The target is a LysM domain-containing protein from Streptomycetaceae.

Target sequence: MPIVVVEQENTVAALAARLVKAGTSKAAQERAAQAIREANPGLDLDHLRPGMVVVVPPLVEACDEVPDVVEGALAAFFEQISRELDALIQTARSALEADKAERQATAEVLAAEKVQAAAQNDPMLRNNLEQVRQTLADDGQIAVEITESLITGTEQWFTDLDDLSTLW

Starting minibinder sequence: MDLIELYKQAKILTKSIKNPEKASFFSDVVFDLLDELENDPFDFSPKKQKKRRKKIKEFIKEAKS

The two are predicted to dock like this:
């Protein structure tokens, strides 16, 4: 099944213009664009990005030289997966840092003199504050373990994807 | 690009690979990777990581033969 990889085109009209012979009429370019649109139901062909794979049906006025780009498209595909994984990892790291900052802020409140003074005269408050301190310590240890696993696991993910991207 | 688009791209690429045995290996590896990425990208258990790495290395070996 013939395919092309999007280069600089943002729309199917721009893509069709690259795929037809120079001097092809605007009407013929529009028919080529419509043929491509019909061959790719479910792709957003008005917001193309570099590296996207698009099915190209036989075009009446096609350029003579449309190379077989399957291997390049496969490499680009695995690079796109790597970019999605990187985005997910950065989101996870940001969440871990936000949780750490929240635990630090809570610990500062618990250490405040007014809070400690109130706890001296209220055994129920004292017990509740100690439970919060224990939870912070337990959560902090779990977060250290998650962070170490994230670092090593993501390195393995990227190694695996790099091996796949170089295969082709 | 979101995961729905990646699944669509994987289907197109699978159909574009001429060798049916390589197409089958690509499909098997890629759809497992996308499923893992969609559902459990941060399950870093050593067993799961070893299984993924082994499957990828076997696929690479077959593809180069």
């Amino acid at each position: 099944m013939p395919i092309v990889v999007v280069e600089q085109e943002n729309t199917v009209a721009a893509l069709a213009a690259r795929l037809v012979k120079a001097g092809t009429s605007k009407a013929a370019q529009e028919r080529a664009a419509q043929a491509i649109r019909e061959a790719n139901p479910g792709l957003d062909l008005d917001h193309l990005r570099p590296g996207m794979v698009v099915v190209v049906p036989p075009l009446v006025e096609a350029c003579d030289e449309v190379p077989d780009v399957v291997e390049g498209a496969l490499a680009a595909f695995f690079e796109q997966i790597s970019r999605e994984l990187d985005a997910l990892i950065q989101t996870a790291r940001s969440a871990l840092e936000a949780d750490k900052a929240e635990r630090q802020a809570t610990a500062e409140v618990l250490a405040a003199e007014k809070v400690q003074a109130a706890a001296q005269n209220d055994p129920m408050l004292r017990n509740n504050l100690e439970q919060v301190r224990q939870t912070l310590a337990d959560d902090g240890q779990i977060a250290v373990e998650i962070t170490e696993s994230l670092i090593t696991g993501t390195e393995q993910w990227f190694t695996d994807l790099d091996d796949l991207s170089t295969l082709w | 690009m979101d995961l729905i688009e990646l699944y669509k791209q994987a289907k197109i690429l699978t159909k574009s690979i001429k060798n049916p045995e390589k197409a089958s290996f690509f499909s098997d590896v890629v759809f497992d990777l996308l499923d893992e990425l969609e559902n459990d990208p941060f399950d870093f258990s050593p067993k799961k990581q070893k299984k993924r790495r082994k499957k990828i290395k076997e696929f690479i070996k077959e593809a180069k033969s």

All structures and binding outcomes here are a model's predictions, and none was measured.

## Design 1: Gln49Asn

Gln49, in the binder's third helix, rested against target Gln156, and Gln49Asn shortened it by one carbon. Computed binding held about level, so the starting sequence remained the working design. Asn49 only grazed target Gly153 and Gln156, which suggests that the closer contact made by glutamine contributed little.

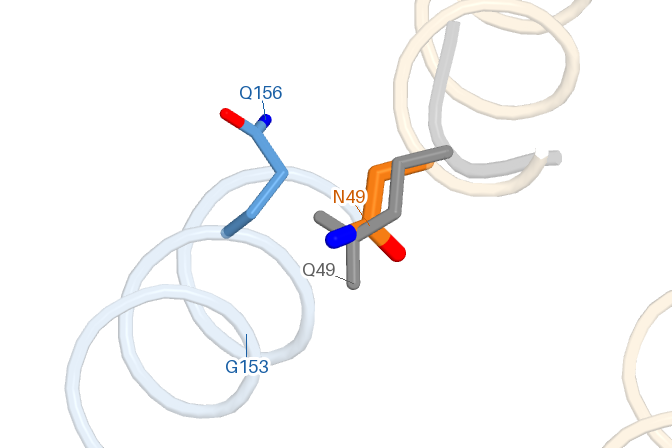
Gln49Asn beside target Gly153 and Gln156, with the old side chain in gray, the new one in orange and target residues in blue. Throughout, dashed lines are the polar contacts of just the one model drawn; a bond that most other predictions lack is treated as absent in the text.

## Design 2: Leu13Val

In the binder's first helix, Leu13Val shortened a side chain that sat among target Val53, Ala73, Leu74 and Phe77. Computed binding went down, and the mutation was dropped. The model could not place this binder reliably, leaving no new contacts to inspect. Valine may have been too short to fill this hydrophobic patch.

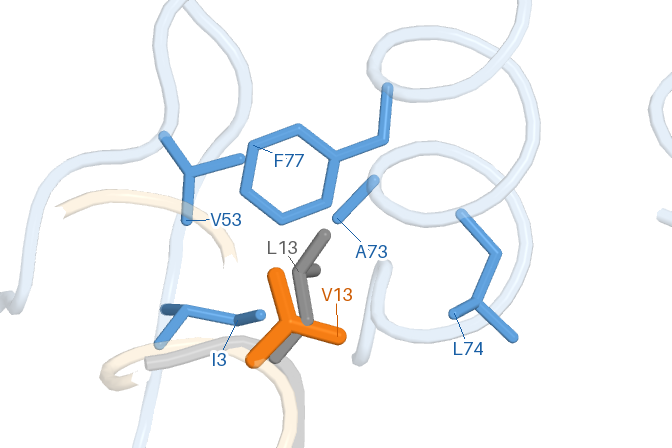
Leu13Val with target Ile3, Val53, Ala73, Leu74 and Phe77.

## Design 3: Ile12Met

Next along the same helix, binder Ile12 lay against target Leu43 and Val55. Ile12Met gave it a longer, unbranched side chain. This sent computed binding down, and Ile12 stayed. The predicted pose was uncertain, but flexible methionine may fit this nonpolar surface less snugly than compact isoleucine.

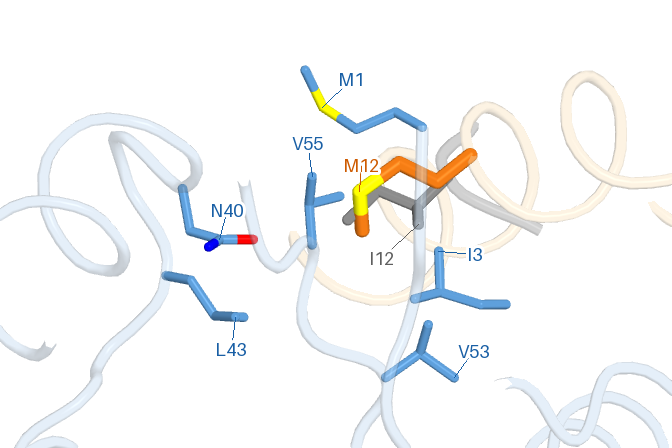
Ile12Met with nearby target residues, including Asn40, Leu43, Val53 and Val55.

## Design 4: Ile12Lys

Ile12Lys put a positive charge where the binder's isoleucine met target Leu43 and Val55. Computed binding fell below that of the working design, which was retained. No dependable pose emerged. Lysine shares methionine's length and flexibility, and its charge would probably be costly to bury against these side chains.

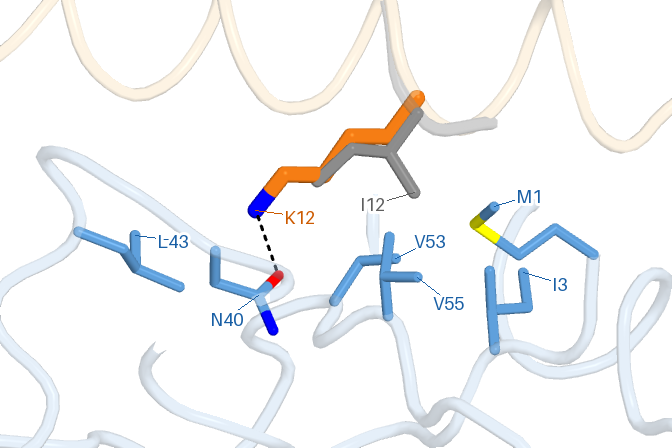
Ile12Lys with target Met1, Ile3, Asn40, Leu43, Val53 and Val55.

## Design 5: Ile17Lys

Binder Ile17, in the loop after the first helix, touched target Leu74. With Ile17Lys, computed binding went down, and the mutation was set aside. The complex was too uncertain to read contacts from. One plausible explanation is that target Leu74 is better covered by a nonpolar side chain than by a charged one that prefers water.

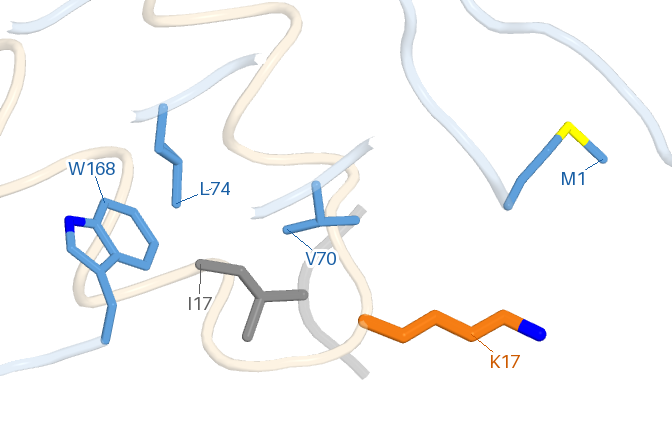
Ile17Lys near target Met1, Val70, Leu74 and Trp168.

## Design 6: Leu13Ile

Leu13Ile kept the size but moved the branch point of the binder residue facing target Val53, Ala73, Leu74 and Phe77. Computed binding was essentially unchanged, and the working design kept leucine. Ile13 touched only target Leu74 and Phe77, and some other contacts disappeared, including that of binder Phe26 with target Phe78. Since valine and isoleucine both branch at the beta carbon, their different outcomes suggest that volume mattered more here than branching.

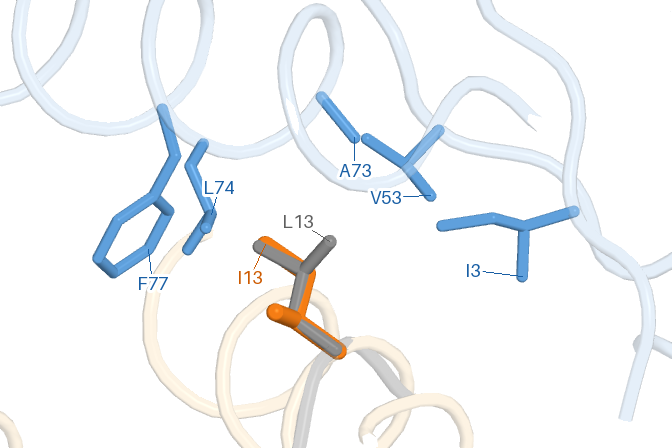
Leu13Ile among target Ile3, Val53, Ala73, Leu74 and Phe77.

## Design 7: Leu34Ile

Leu34Ile made the same exchange in the binder's second helix, where leucine leaned on target Ile81. Computed binding dropped, so Leu34 was retained. The model gave no trustworthy placement for the binder. Branching next to the backbone may have strained the helix or spoiled the fit against target Ile81.

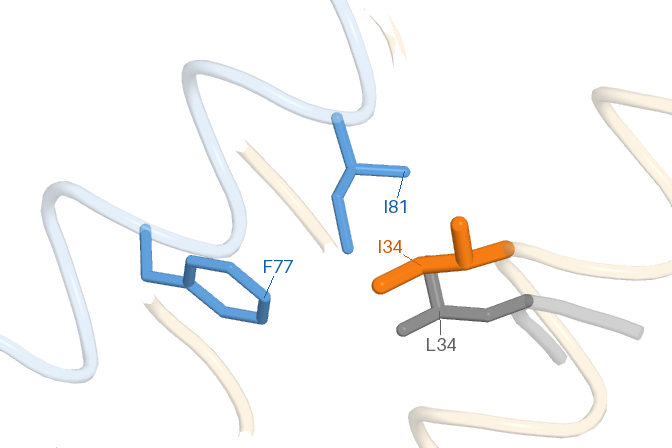
Leu34Ile beside target Phe77 and Ile81.

## Design 8: Gln9Trp

Gln9, in the binder's first helix, hydrogen-bonded to the backbone of target Val53 and lay against both Val53 and Phe77. Gln9Trp replaced its amide with a large aromatic group. Computed binding stayed about where it was, and the mutation was not adopted.

Trp9 lacked the hydrogen bond but spread across target Gly51, Val53, Ala76, Phe77 and Gln80. Elsewhere, binder Lys8 and Ala63 lost touch with target Leu43 and Leu167, respectively. The broader packing may have roughly offset these losses.

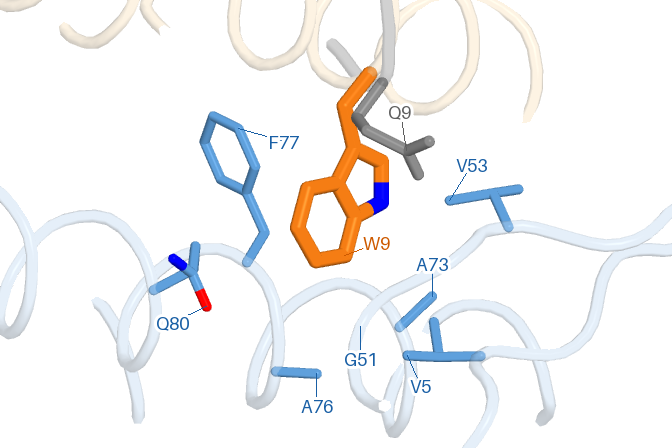
Gln9Trp with target residues including Gly51, Val53, Ala76, Phe77 and Gln80.

## Design 9: Gln9Ile

Gln9Ile placed a branched hydrocarbon at the same binder position, where glutamine bonded to the backbone of target Val53 and touched target Phe77. The result was a fall in computed binding, and the working design stood. No reliable pose was available to explain it. Isoleucine offers neither a side-chain hydrogen bond nor tryptophan's broad surface, so it may have given up the bond without compensation.

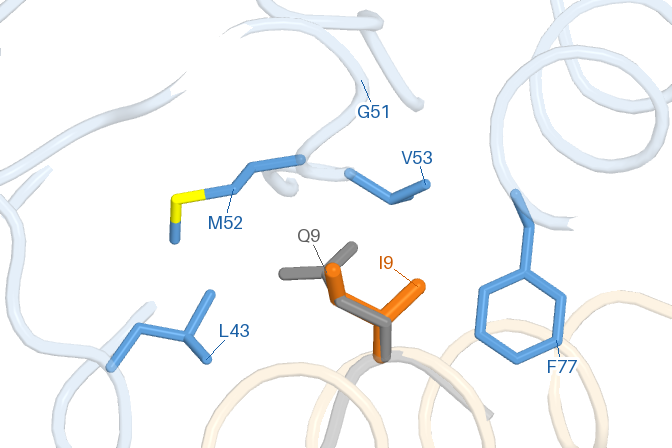
Gln9Ile with target Leu43, Gly51, Met52, Val53 and Phe77.

## Design 10: Leu37Ile

Leu37Ile altered a residue in the binder's second helix that contacted target Leu85 and Leu88. Computed binding went up, and this became the working design.

Ile37 lay against target Trp157 instead. Meanwhile binder Lys8 stopped packing against target Gly42 and Leu43, and binder Gln9 lost its hydrogen bond to target Val53. Isoleucine's shape may have suited the tryptophan ring, although the contacts alone do not clearly account for the gain.

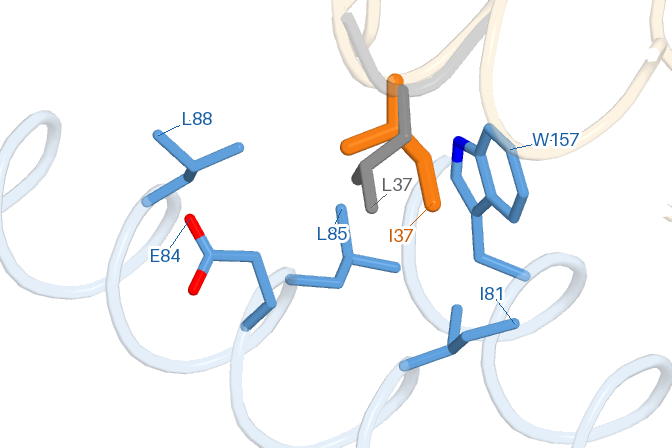
Leu37Ile with target Ile81, Glu84, Leu85, Leu88 and Trp157.

## Design 11: Gln9Asn

In the working design, binder Gln9 now touched only target Phe77. Gln9Asn kept its amide on a shorter stem. Computed binding rose, and the mutation was carried forward alongside Leu37Ile.

Asn9 hydrogen-bonded to the backbone of target Gly51 and Val53 while nestling against Val53 and Phe77. Nearby, binder Glu5 gained a salt bridge with target Arg49, binder Met1 reached target Gly51, and binder Lys8 returned to target Leu43. Exposed backbone groups on a strand need precisely placed partners, and the shorter amide probably matched their spacing better.

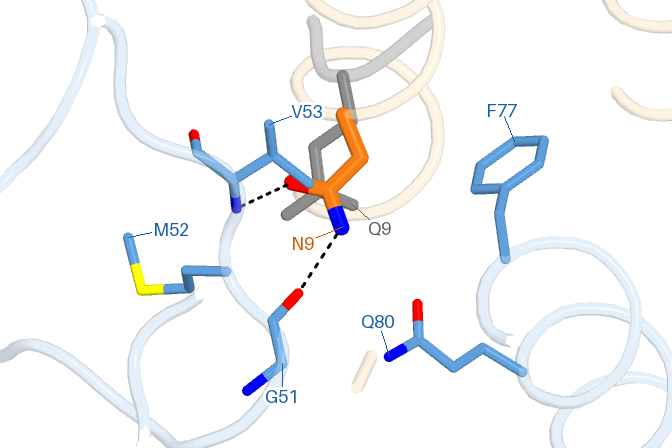
Gln9Asn with target Gly51, Met52, Val53, Phe77 and Gln80.

## Design 12: Met1Ser and Arg53His

Met1Ser and Arg53His were made together. The binder's Met1 had touched target Gly51, Met52 and Gln80, while its Arg53, in the third helix, had contacted target Gln156 and formed salt bridges with Asp160 and Asp163. Computed binding went down sharply, and neither mutation was kept.

Ser1 made no lasting contact with the target. His53 hydrogen-bonded to target Gln156 and Asp160 without forming salt bridges, as expected of a mostly neutral side chain. Binder Asn9 gained a hydrogen bond to target Gln80, but binder Lys8, Ile12 and Leu13 each lost some packing. Looser seating of the first helix and lost charge pairing could both have contributed, and the effects of the two mutations could not be separated.

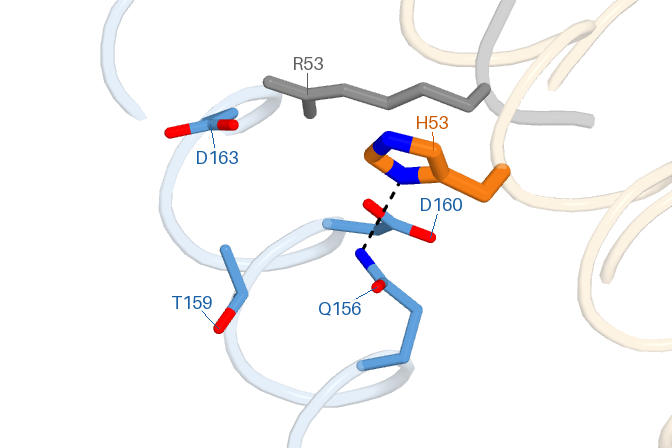
Arg53His facing target Gln156, Thr159, Asp160 and Asp163.

## Design 13: Leu33Met and Phe44Pro

This design combined Leu33Met in the binder's second helix with Phe44Pro in the following loop. Leu33 had rested on target Trp157, and Phe44 had covered target Ser149, Leu150, Gly153 and Thr154. The pair took computed binding up, and both joined the working design.

Met33 extended across target Trp157, Leu161 and Leu164, whereas Pro44 touched only target Gly153. Binder Lys22 reached target Trp168, and binder Phe25 met target Leu164 and Leu167, as binder Phe59 and Ala63 gave up contacts in that area. Methionine's reach may have helped seat the second helix, and proline may have stiffened the loop, but neither mutation was tested alone.

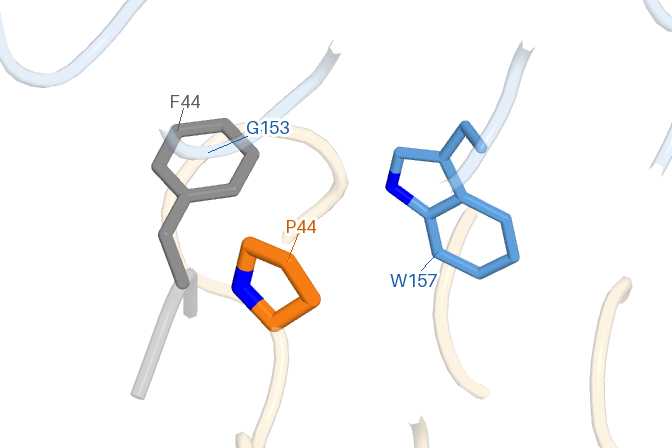
Phe44Pro near target Gly153 and Trp157, with the old binder superimposed on the new pose.

## Design 14: Ser16Ala and Phe42Ala

Ser16Ala and Phe42Ala trimmed two binder side chains to methyl groups. Ser16, in the first helix, had hydrogen-bonded to the backbone of target Met1 and touched target Ile3 and Val70. Loop residue Phe42 had sat among target Leu88, Ile89, Ala92, Leu150 and Thr154. Computed binding declined, and the pair was discarded.

Ala16 kept only the contact with target Ile3, and Ala42 merely brushed target Ser149 and Leu150. Binder Lys22 and Gln49 gained hydrogen bonds to the target backbone, apparently without making up the difference. The missing serine bond, the vacated hydrophobic patch or both could explain the decline.

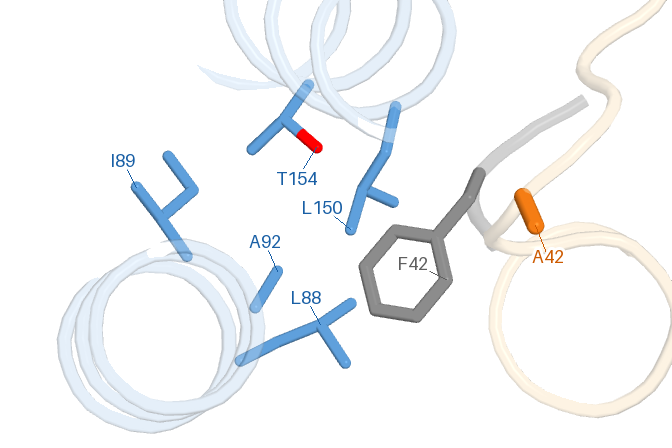
Phe42Ala with target Leu88, Ile89, Ala92, Leu150 and Thr154.

## Design 15: Arg53Ser

Binder Arg53 formed salt bridges with target Asp160 and Asp163, and Arg53Ser substituted a small, neutral side chain. Computed binding went down, so arginine stayed.

Ser53 hydrogen-bonded to target Gln156 and Asp160. Binder Lys57 picked up a salt bridge with target Asp163, but binder Arg52 lost its own with target Asp160. This acidic patch seems to prefer a long, positively charged partner to neutral hydrogen bonds, a reading also consistent with the design containing histidine.

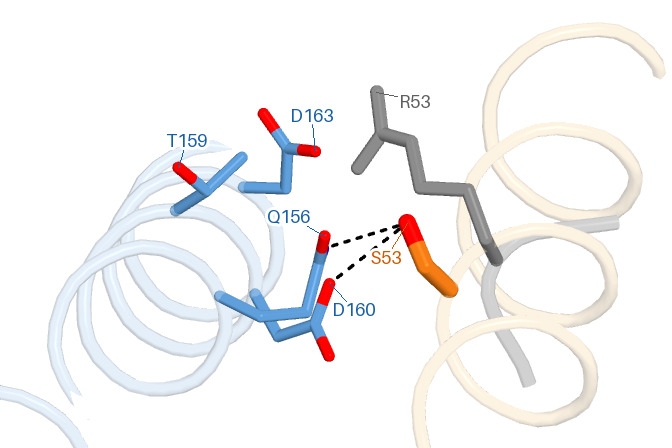
Arg53Ser facing target Gln156, Thr159, Asp160 and Asp163.

## Design 16: Leu13Val

Leu13Val was applied to the current working design, in which binder Leu13 contacted target Val53, Leu74 and Phe77. Computed binding fell steeply, and leucine was retained.

Val13 still touched target Val53 and Leu74 but no longer reached Phe77. Along the same helix, binder Leu6, Lys8 and Ile12 lost contact with target Phe77, Leu43 and Val55, respectively, although binder Asn9, Glu36 and Gln49 gained hydrogen bonds. As in design 2, valine was probably too small, and here the shortfall seemed to loosen much of the first helix's packing.

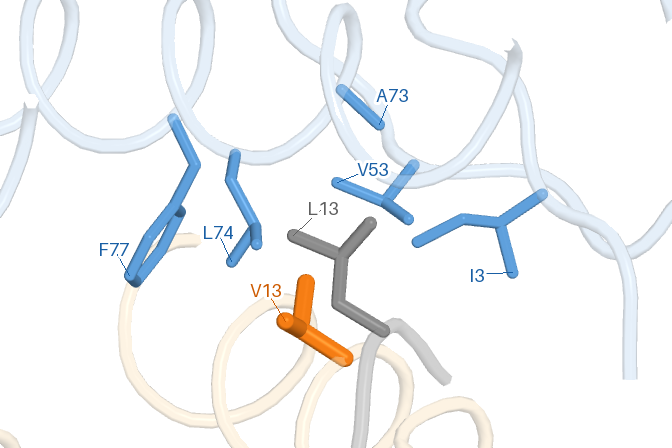
Leu13Val shown with target Ile3, Val53, Ala73, Leu74 and Phe77.

## The final design and what the predictions favor

Design 13 was the best overall. It carried Gln9Asn, Leu33Met, Leu37Ile and Phe44Pro, and its computed binding was far above that of the starting sequence, with a confidently predicted interface.

Final sequence: MDLIELYKNAKILTKSIKNPEKASFFSDVVFDMLDEIENDPFDPSPKKQKKRRKKIKEFIKEAKS

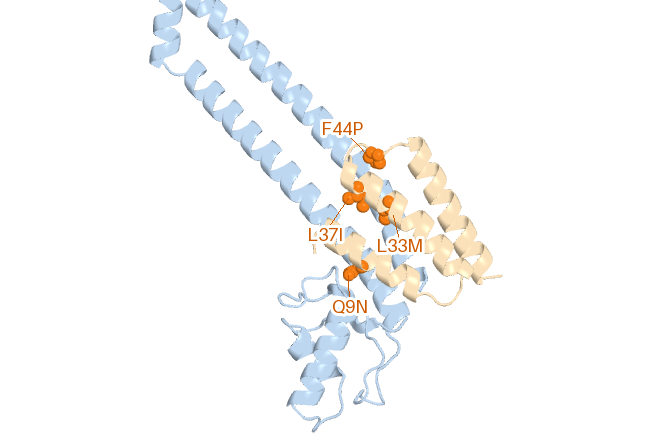
The whole final complex, with the target in pale blue, the binder in pale orange and the side chains that differ from the start as orange spheres.

The predictions favor a binder that covers the hydrophobic faces of the target's helices with closely fitted side chains. Binder Leu6, Leu13, Phe26, Val30 and Leu34 cover the stretch formed by target Leu74, Phe77, Phe78 and Ile81. Binder position 13 needs the bulk of leucine or isoleucine, position 34 prefers leucine to isoleucine, and positions 12 and 17 did best with isoleucine. Around target Trp157, the predictions favor binder Ile37, with Met33 and Pro44 supported only as a pair. Binder Phe42 covers the patch around target Leu88 and appears worth keeping, though it was only changed together with Ser16.

Polar groups are favored where the target offers specific partners. Asparagine at binder position 9 suits the backbone of target Gly51 and Val53, and arginine at binder position 53 suits target Asp160 and Asp163. In the binder, the predictions argue against valine at 13, methionine or lysine at 12, lysine at 17, isoleucine at 9 or 34, and loss of the positive charge at 53.